The target is a bacterial ABM domain-containing protein.

Target sequence: MSNEDLVFYVKLHVKPERVDEWREAVTEIIEKMSREDSFVSCQLHRDAQDPNLFTLYERWREPSVEVFLQRQAKPYREAYEARLPELLQRPREPAVLVPLGEWHRRD

Starting nanobody, numbered sequentially along its chain: QLQLVESGGGLVQAGGSMRLSCAASGSISNDLMGWHRQAPGKQRELVAAILGDRTEYDDSVKGRFTISRDNTKNTVYLQMNSLKVEDTAVYYCARVTLNDLFKYYWGQGTQVTVSS

Computed backbone of the complex, before any changes:
């Protein structure tokens, strides 16, 4: 595991009537992203109390946001990015996180 | 619409120094800010970027250029030291908001010319 990975944490407030549509769209783009050489992982969660609040935890083997933007500006993102505002209640809330450590169960 | 205005370019002798400024319309504290440059006949290339307190530099400028920002003035700077003739280019300020990644906003550019 690399403490030099680029980590995004993204909150998305999806319109109640568009949740199924959004879940299909985001799943499709995550599947495409998962084939990129620098992709490490993406975890999708829904808030346990708010059925319209979702989070993505994305990990990429890229040295910076700027390099990520240059390398991952793929045509397959365009339709999703253009459609996303109509699916959300408000703009998504991203954060770039700095990895400080990762612990897993030891045997 | 987001506006970026560069200033500080001009003519300088090799070995000299110059500081570029980029004033943004609105807060830049949560944005990816950067400087790119385009020399005649070449494609625009990244020079330096800053997000929060983290910086990135192209290898050709490391140790010579410093990117910084002043969030109270919504301004980002590029301090260029030990300038070389090959640094001659139009320098563009760039802004990306994190909530709309892959969408660059560009300034008009400022010419930097380094003479021997």
């Amino acid at each position: 595991m690399s403490n030099e990975d680029l980590v995004f944490y993204v909150k998305l407030h999806v319109k109640p009537e568009r949740v199924d549509e959004w879940r299909e769209a985001v799943t499709e783009i995550i599947e495409k992203m998962s084939r990129e050489d620098s992709f490490v992982s993406c975890q999708l969660h829904r808030d346990a109390q708010d059925p319209n609040l979702f989070t993505l935890y994305e990990r990429w083997r890229e040295p910076s946001v700027e390099v990520f933007l240059q390398r991952q500006a793929k045509p397959y993102r365009e339709a999703y990015e253009a459609r996303l505002p109509e699916l959300l209640q408000r703009p998504r809330e991203p954060a770039v996180l700095v990895p400080l450590g990762e612990w897993h169960r030891r045997d | 619409q987001l506006q970026l205005v560069e200033s500080g370019g001009g003519l300088v002798q090799a070995g000299g120094s110059m500081r570029l400024s980029c004033a943004a319309s609105g807060s830049i504290s949560n944005d990816l800010m950067g400087w790119h440059r385009q020399a005649p006949g070449k494609q625009r290339e990244l020079v330096a970027a800053i997000l929060g307190d983290r910086t990135e530099y192209d290898d050709s400028v490391k140790g010579r250029f410093t990117i910084s920002r002043d969030n109270t003035k919504n301004t980002v700077y590029l301090q260029m030291n030990s300038l070389k003739v090959e640094d001659t280019a139009v320098y563009y300020c760039a802004r990306v908001t994190l909530n709309d990644l892959f969408k660059y906003y560009w300034g008009q550019g400022t010419q930097v010319t380094v003479s021997s």

All structures and effects on binding described here are predicted by computation, not measured.

## Step 1: E56V/L98A

The double change E56V/L98A is predicted to destabilize the complex severely compared with the starting nanobody, our first reference. In that reference, E56 in CDR2 hydrogen-bonds to target S64, while L98 in CDR3 rests against P94 and V96 on a target strand. Valine cannot form the side-chain hydrogen bond, and alanine offers much less nonpolar surface than leucine. The variant has no reliable binding orientation, and either loss could be responsible.

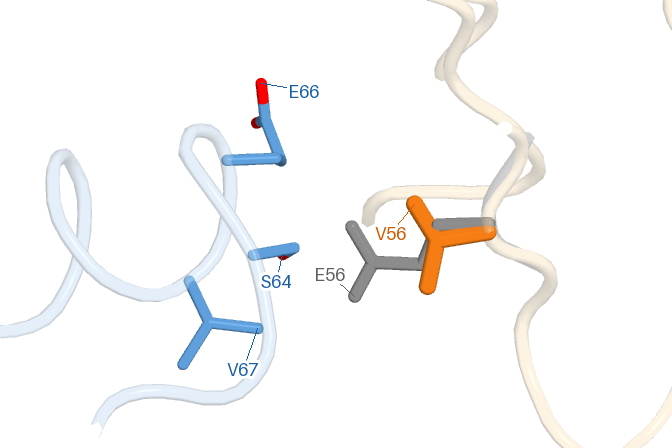
E56V is overlaid on the reference pose, with the old side chain in gray, the new one in orange and target S64, E66 and V67 in blue. Throughout, dashed lines are the polar contacts of just the one model drawn; the discussion ignores those that don't recur across predictions.

## Step 2: R54H/E56D/L98R/Y104F

With R54H/E56D/L98R/Y104F, the modelled interface deteriorates sharply. In the reference, R54 in CDR2 lies against target V98, and Y104 in CDR3 both touches and hydrogen-bonds to target E66. Phenylalanine lacks the tyrosine hydroxyl, histidine and aspartate shorten the reach of CDR2, and arginine brings charge to a nonpolar contact. No dependable arrangement emerges, so these effects cannot be separated.

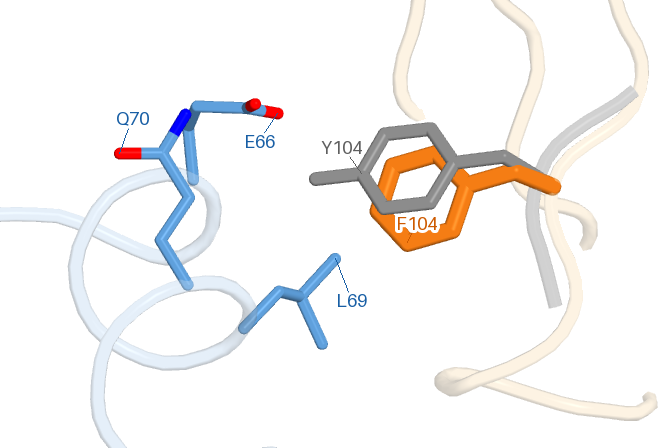
Y104F is laid onto the reference pose beside target E66, L69 and Q70.

## Step 3: E56S/L98Y/L101K/F102Q

E56S/L98Y/L101K/F102Q is predicted to be highly damaging. In the reference CDR3, L101 contacts target F8 and L69, and F102 spreads over the largely helical target surface of F68, L69, Q72, A73 and R77. The variant cannot be placed with confidence. Polar replacements probably suit this patch poorly, although the changes at 56 and 98 may contribute.

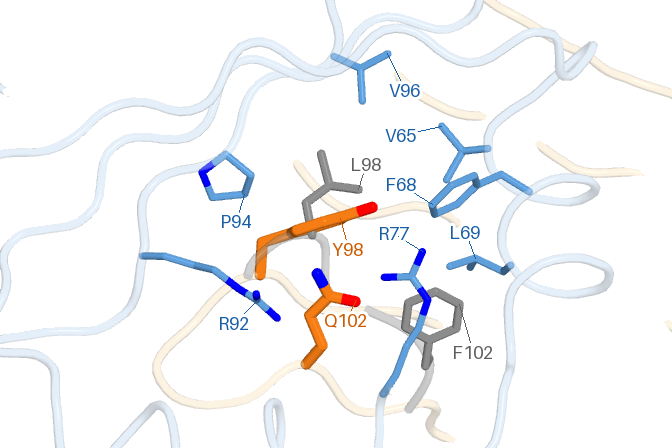
L98Y and F102Q are superimposed on the reference pose among target residues including F68, L69, R77, P94 and V96.

## Step 4: R54L/L98M/N99M/L101S

Strong destabilization is predicted for R54L/L98M/N99M/L101S. In the reference, binder N99 touches target P94 and makes a backbone hydrogen bond to target R92. The changes alter that residue and the side chains facing target P94, V96 and V98, while serine removes the leucine beside target L69. Lost nonpolar packing is a plausible cause, but the variant's placement is too uncertain to tell.

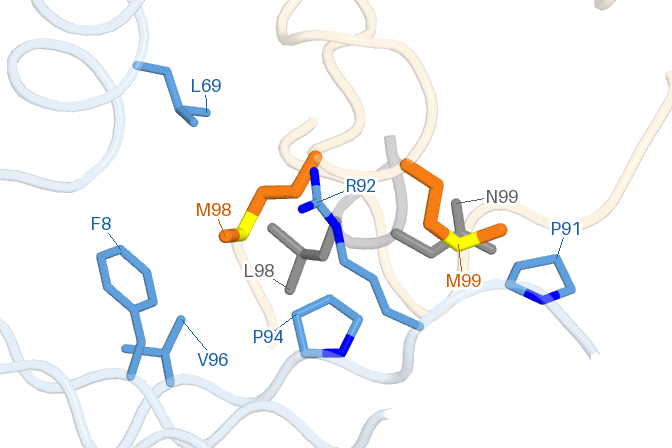
L98M and N99M appear with target F8, L69, P91, R92, P94 and V96.

## Step 5: R54I

R54I is predicted to stabilize the complex. Isoleucine touches V98 in a target loop, just as arginine does, and a compact hydrocarbon is probably a better neighbor for valine than a long, flexible, charged side chain. Elsewhere, binder A49 gains contact with target E66, and binder L51 loses contact with target V65. R54I is carried forward in the new reference.

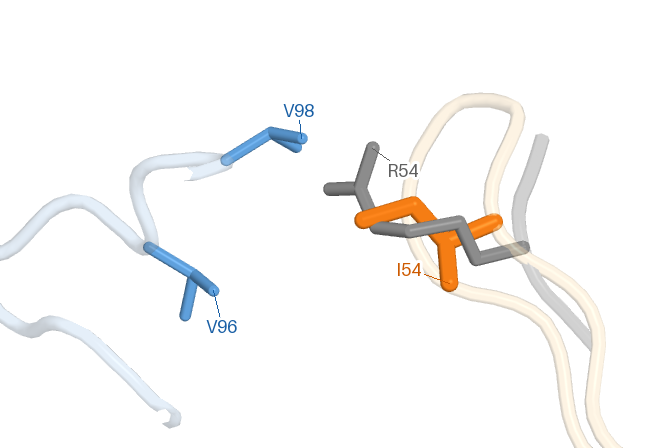
R54I is shown with target V96 and V98.

## Step 6: L51Y/N99Y/F102P/Y104I

The modelled interface deteriorates greatly under L51Y/N99Y/F102P/Y104I. Bulky tyrosines replace the binder residues beside target V96 and R92. Proline removes the aromatic ring that covers the target's helical patch, and isoleucine cannot reproduce the hydrogen bond from Y104 to target E66. Any of these might explain why no convincing bound arrangement results.

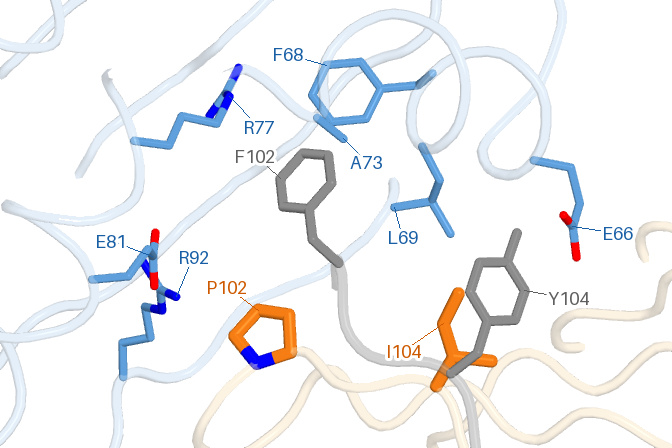
F102P and Y104I are overlaid on the reference pose near target residues including E66, F68, L69, A73 and R77.

## Step 7: V96Y

V96Y, in the binder's CDR3, is predicted to be severely damaging. Both valine and tyrosine contact target L69, but the surrounding contacts shift. Binder L101 loses target F8, A49 loses target E66, and L98 gains target L69, while binder F102 exchanges target F68 for E78 and E81. This pattern suggests that the large ring displaces its neighbors from a site better suited to a small side chain.

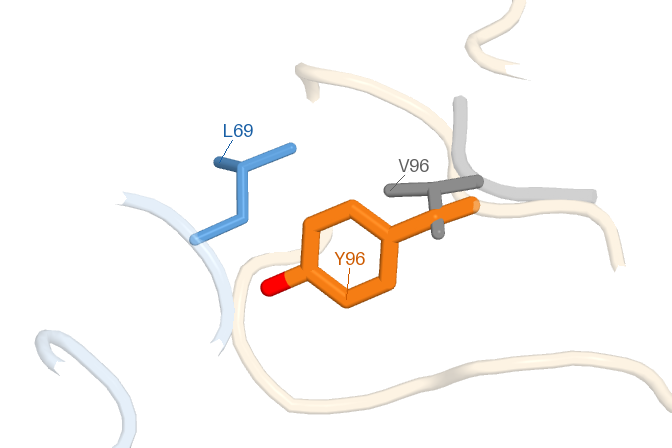
Binder change V96Y is shown beside target L69.

## Step 8: L32N/V96L/N99Q/Y104N

Together, L32N/V96L/N99Q/Y104N are predicted to destabilize the complex markedly. In the reference, L32 in CDR1 leans on target V65 and E66, and Y104 spans target E66 and L69. Asparagine offers little nonpolar surface at either position, while the longer side chains at binder 96 and 99 may crowd the interface. Without a trustworthy bound structure, these explanations remain tentative.

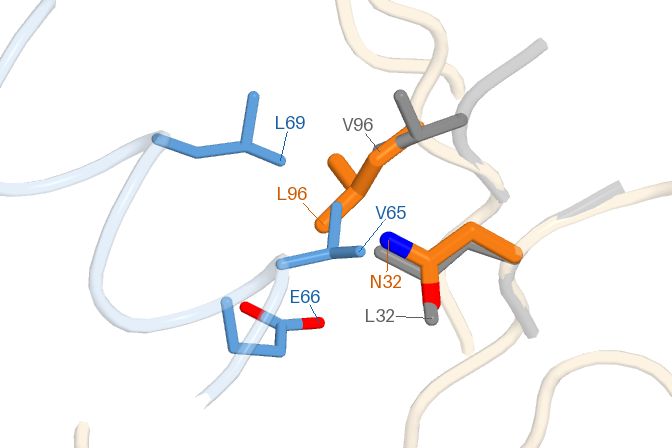
L32N and V96L are laid onto the reference pose with target V65, E66 and L69.

## Step 9: L51V

L51V is predicted to be damaging. Leucine at this CDR2 position sits against target V96, whereas valine only grazes target V65 and V96. Binder L101 also loses contact with target F8. Since both side chains are hydrophobic, the likely problem is reach: even a conservative change can leave a gap.

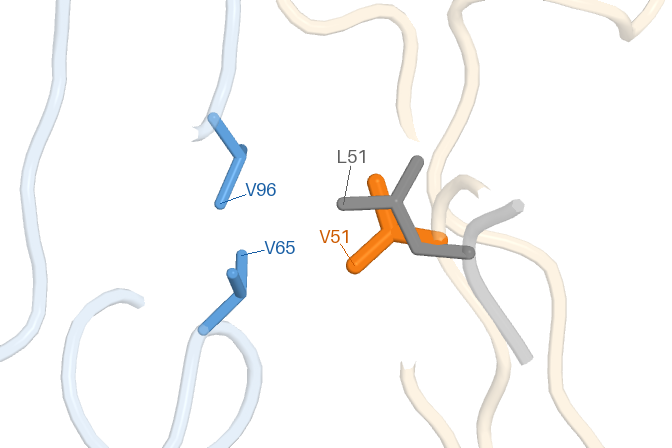
L51V appears beside target V65 and V96.

## Step 10: L101P

L101P is predicted to be tolerated, leaving the complex about as stable as before. Leucine's packing against target F8 and L69 gives way to glancing contacts with target L69, E81 and R92. Framework H36 picks up the hydrogen bond to target E66 also seen in the starting design, while binder A49 and Y104 lose contact with target E66 and L69, respectively. Proline may offset its smaller surface by restraining the loop. The change is not adopted at this step.

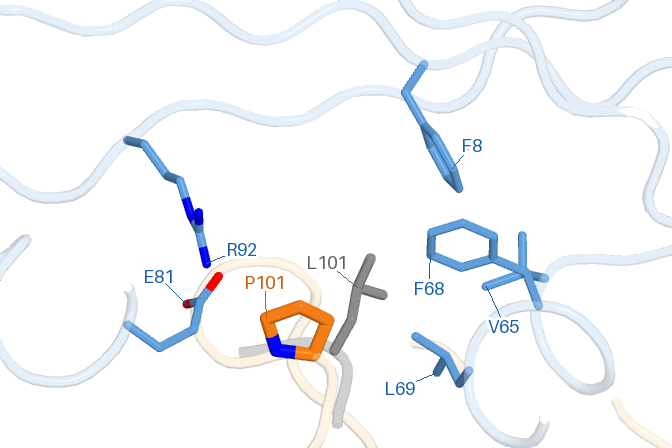
L101P is shown among target F8, V65, F68, L69, E81 and R92.

## Step 11: L101G

With L101G, the modelled interface deteriorates severely. Glycine gives up target F8 and L69 and merely brushes target E81 and R92. Binder N99 loses its backbone hydrogen bond to target R92, and binder L32 and A49 lose contact with target E66. Because proline is tolerated without touching F8, the likelier causes are a more flexible loop and complete withdrawal of this position from target L69.

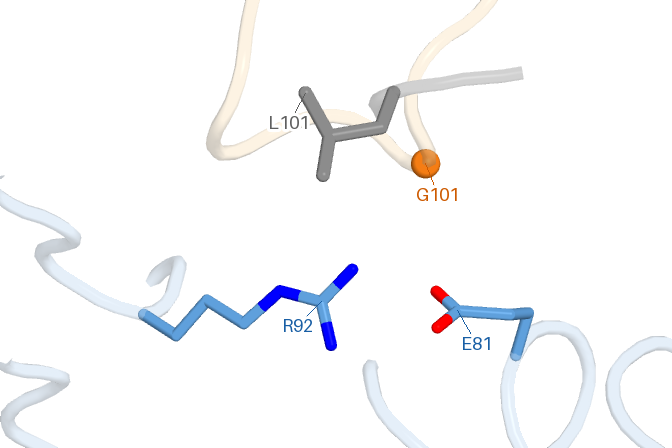
L101G is drawn with target E81 and R92, with the reference binder laid onto the new pose.

## Step 12: I54V/E56R/F102G/Y104R

A large loss of stability is predicted for I54V/E56R/F102G/Y104R. Glycine removes the whole side chain that covers the target's helical patch, valine shortens the reach toward target V98, and E56R reverses the charge beside target S64. Arginine at 104 could in principle pair with target E66, but the variant has no well-defined binding mode in which to judge that possibility.

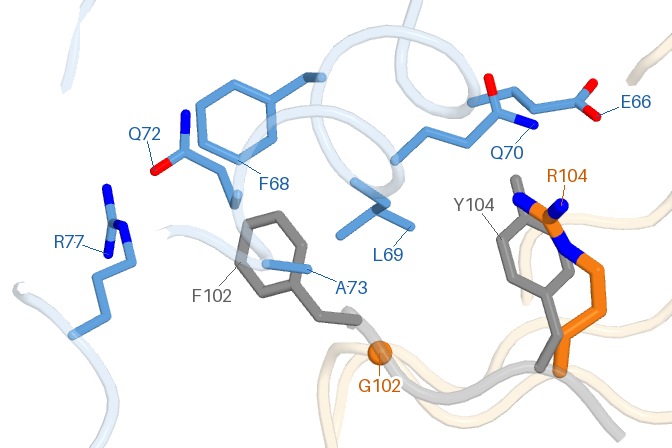
F102G and Y104R appear with target residues including E66, F68, L69, Q72, A73 and R77.

## Step 13: V96Y/L101E

V96Y/L101E is predicted to be very damaging. Both original binder residues contact target L69, and the variant finds no reliable position on the target. Placing a carboxylate against leucine is probably costly. However, V96Y alone already causes a large predicted loss, so this pair says little about glutamate itself.

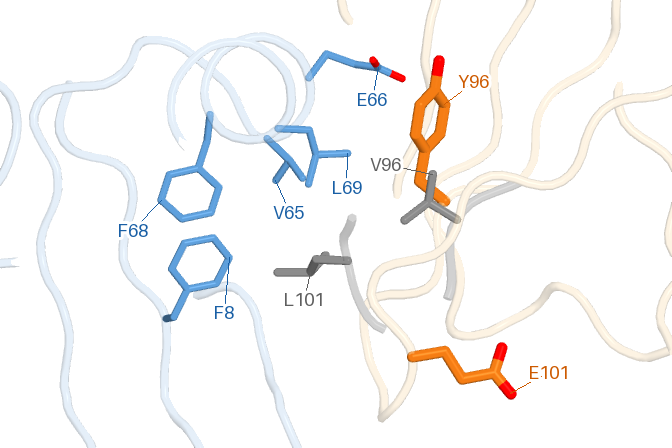
L101E and V96Y are overlaid on the reference pose with target F8, V65, E66, F68 and L69.

## Step 14: L101Q

L101Q is predicted to destabilize the complex strongly. Like glycine, glutamine leaves target F8 and L69 and only skims target E81 and R92. The backbone hydrogen bond from binder N99 to target R92 again disappears, as do the contacts of A49 with target E66 and F102 with target Q72. Size alone is evidently insufficient, and position 101 seems to need a nonpolar side chain that keeps the loop seated.

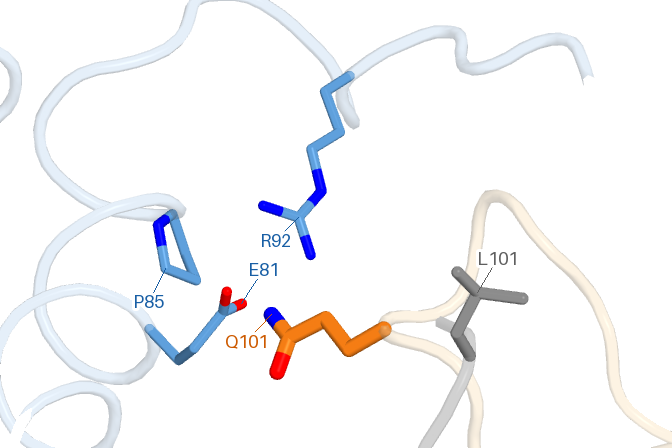
L101Q is shown near target E81, P85 and R92, with the reference binder superimposed on the new pose.

## Step 15: S29I/N30T/L101P/Y104K

The modelled interface improves with S29I/N30T/L101P/Y104K. Lysine at 104 replaces tyrosine's hydrogen bond and packing with a salt bridge to target E66, and P101 rests on target L69 without reaching F8. Binder N99 gains target P91, F102 trades target F68 for E81, and A49 loses target E66. CDR1 positions 29 and 30 make no lasting contact before or after.

Since L101P alone is roughly neutral, the new charge pair is an attractive explanation, but no variant isolates it. All four changes enter the reference.

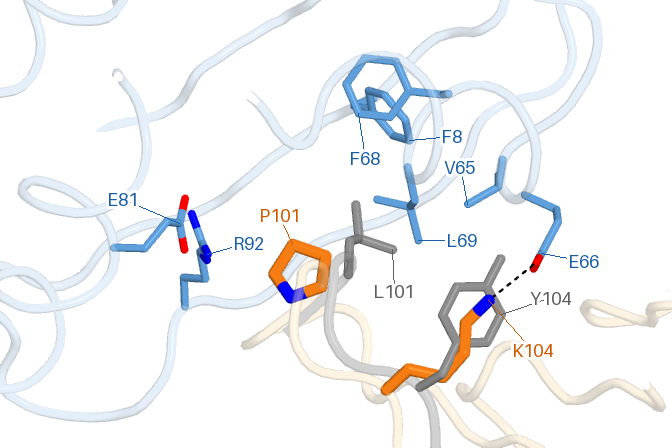
L101P and Y104K appear among target residues including F8, E66, L69, E81 and R92.

## Step 16: N99S/D100R

N99S/D100R is predicted to be highly damaging. Binder D100 lies near the like-charged target E81, so a charge reversal might look helpful, yet arginine makes only faint contact with target E81 and R92. Serine loses asparagine's packing on target P91 and R92, along with the backbone hydrogen bond.

Binder L98 takes up a backbone hydrogen bond to target R92 and contacts target L69, and I54 gains target V96. Meanwhile, P101 loses target L69, and F102 loses target Q72 and A73. CDR3 appears to settle into a less favorable position.

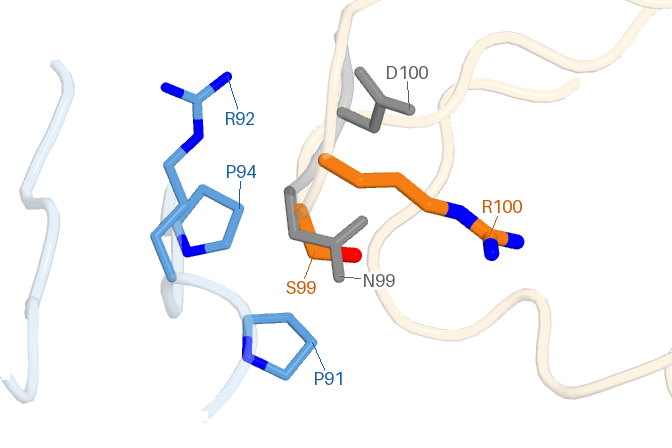
N99S and D100R are shown with target P91, R92 and P94.

## Step 17: T97D/N99S

T97D/N99S is predicted to be advantageous, and both changes are kept. Serine retains the backbone hydrogen bond and packing with target R92, although contact with target P91 is lost. Position 97 in CDR3 has no persistent target contact as either residue, so the contacts do not explain the gain. The result casts suspicion on D100R in the previous step, though none of these changes is tested alone.

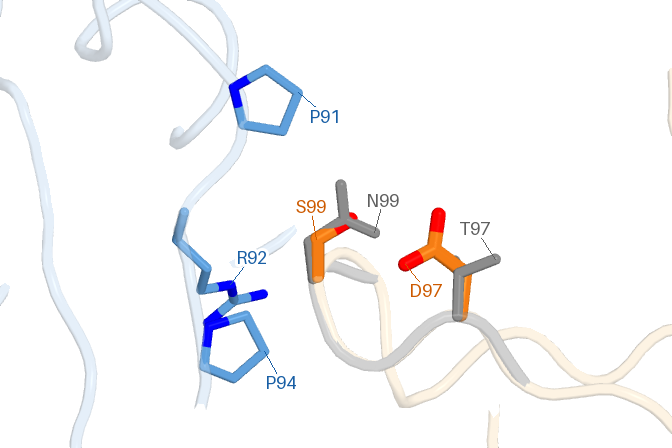
N99S and T97D are shown with target P91, R92 and P94.

## What the predictions favor

The best design carries S29I/N30T/R54I/T97D/N99S/L101P/Y104K. Its interface is modelled with confidence and is predicted to be far better than that of the starting nanobody.

Final sequence: QLQLVESGGGLVQAGGSMRLSCAASGSIITDLMGWHRQAPGKQRELVAAILGDITEYDDSVKGRFTISRDNTKNTVYLQMNSLKVEDTAVYYCARVDLSDPFKKYWGQGTQVTVSS

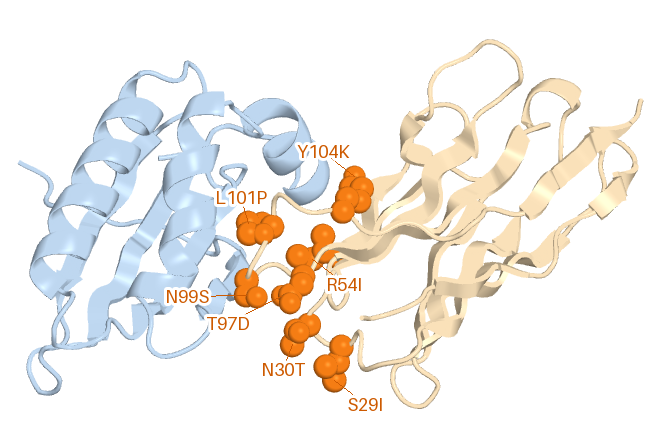
The whole final complex shows the target in pale blue, the binder in pale orange and side chains that differ from the start as orange spheres.

The predictions favor a nonpolar cluster around target L69, formed by a small side chain at binder 96, leucine or proline at 101, and phenylalanine at 102. Binder leucines 32, 51 and 98 extend this surface to target V65, V96 and P94, respectively. Support for positions 32, 98 and 102 comes only from their contacts and from combined changes. Isoleucine is preferred to arginine at binder 54, although it is not a steady contact in the final model.

Around this cluster, the favored design meets target E66 with a hydrogen bond from H36 and a positive charge at 104, and target S64 with a hydrogen bond from E56. It also preserves the backbone hydrogen bond between binder 99 and target R92, which either asparagine or serine can support.

The predictions argue against a bulky ring at binder 96, a shorter side chain at 51, and glycine or a polar residue at 101. They also suggest caution in removing the ring at 102 or reversing the charge at 100. Above all, they favor keeping CDR3 seated against both target L69 and R92.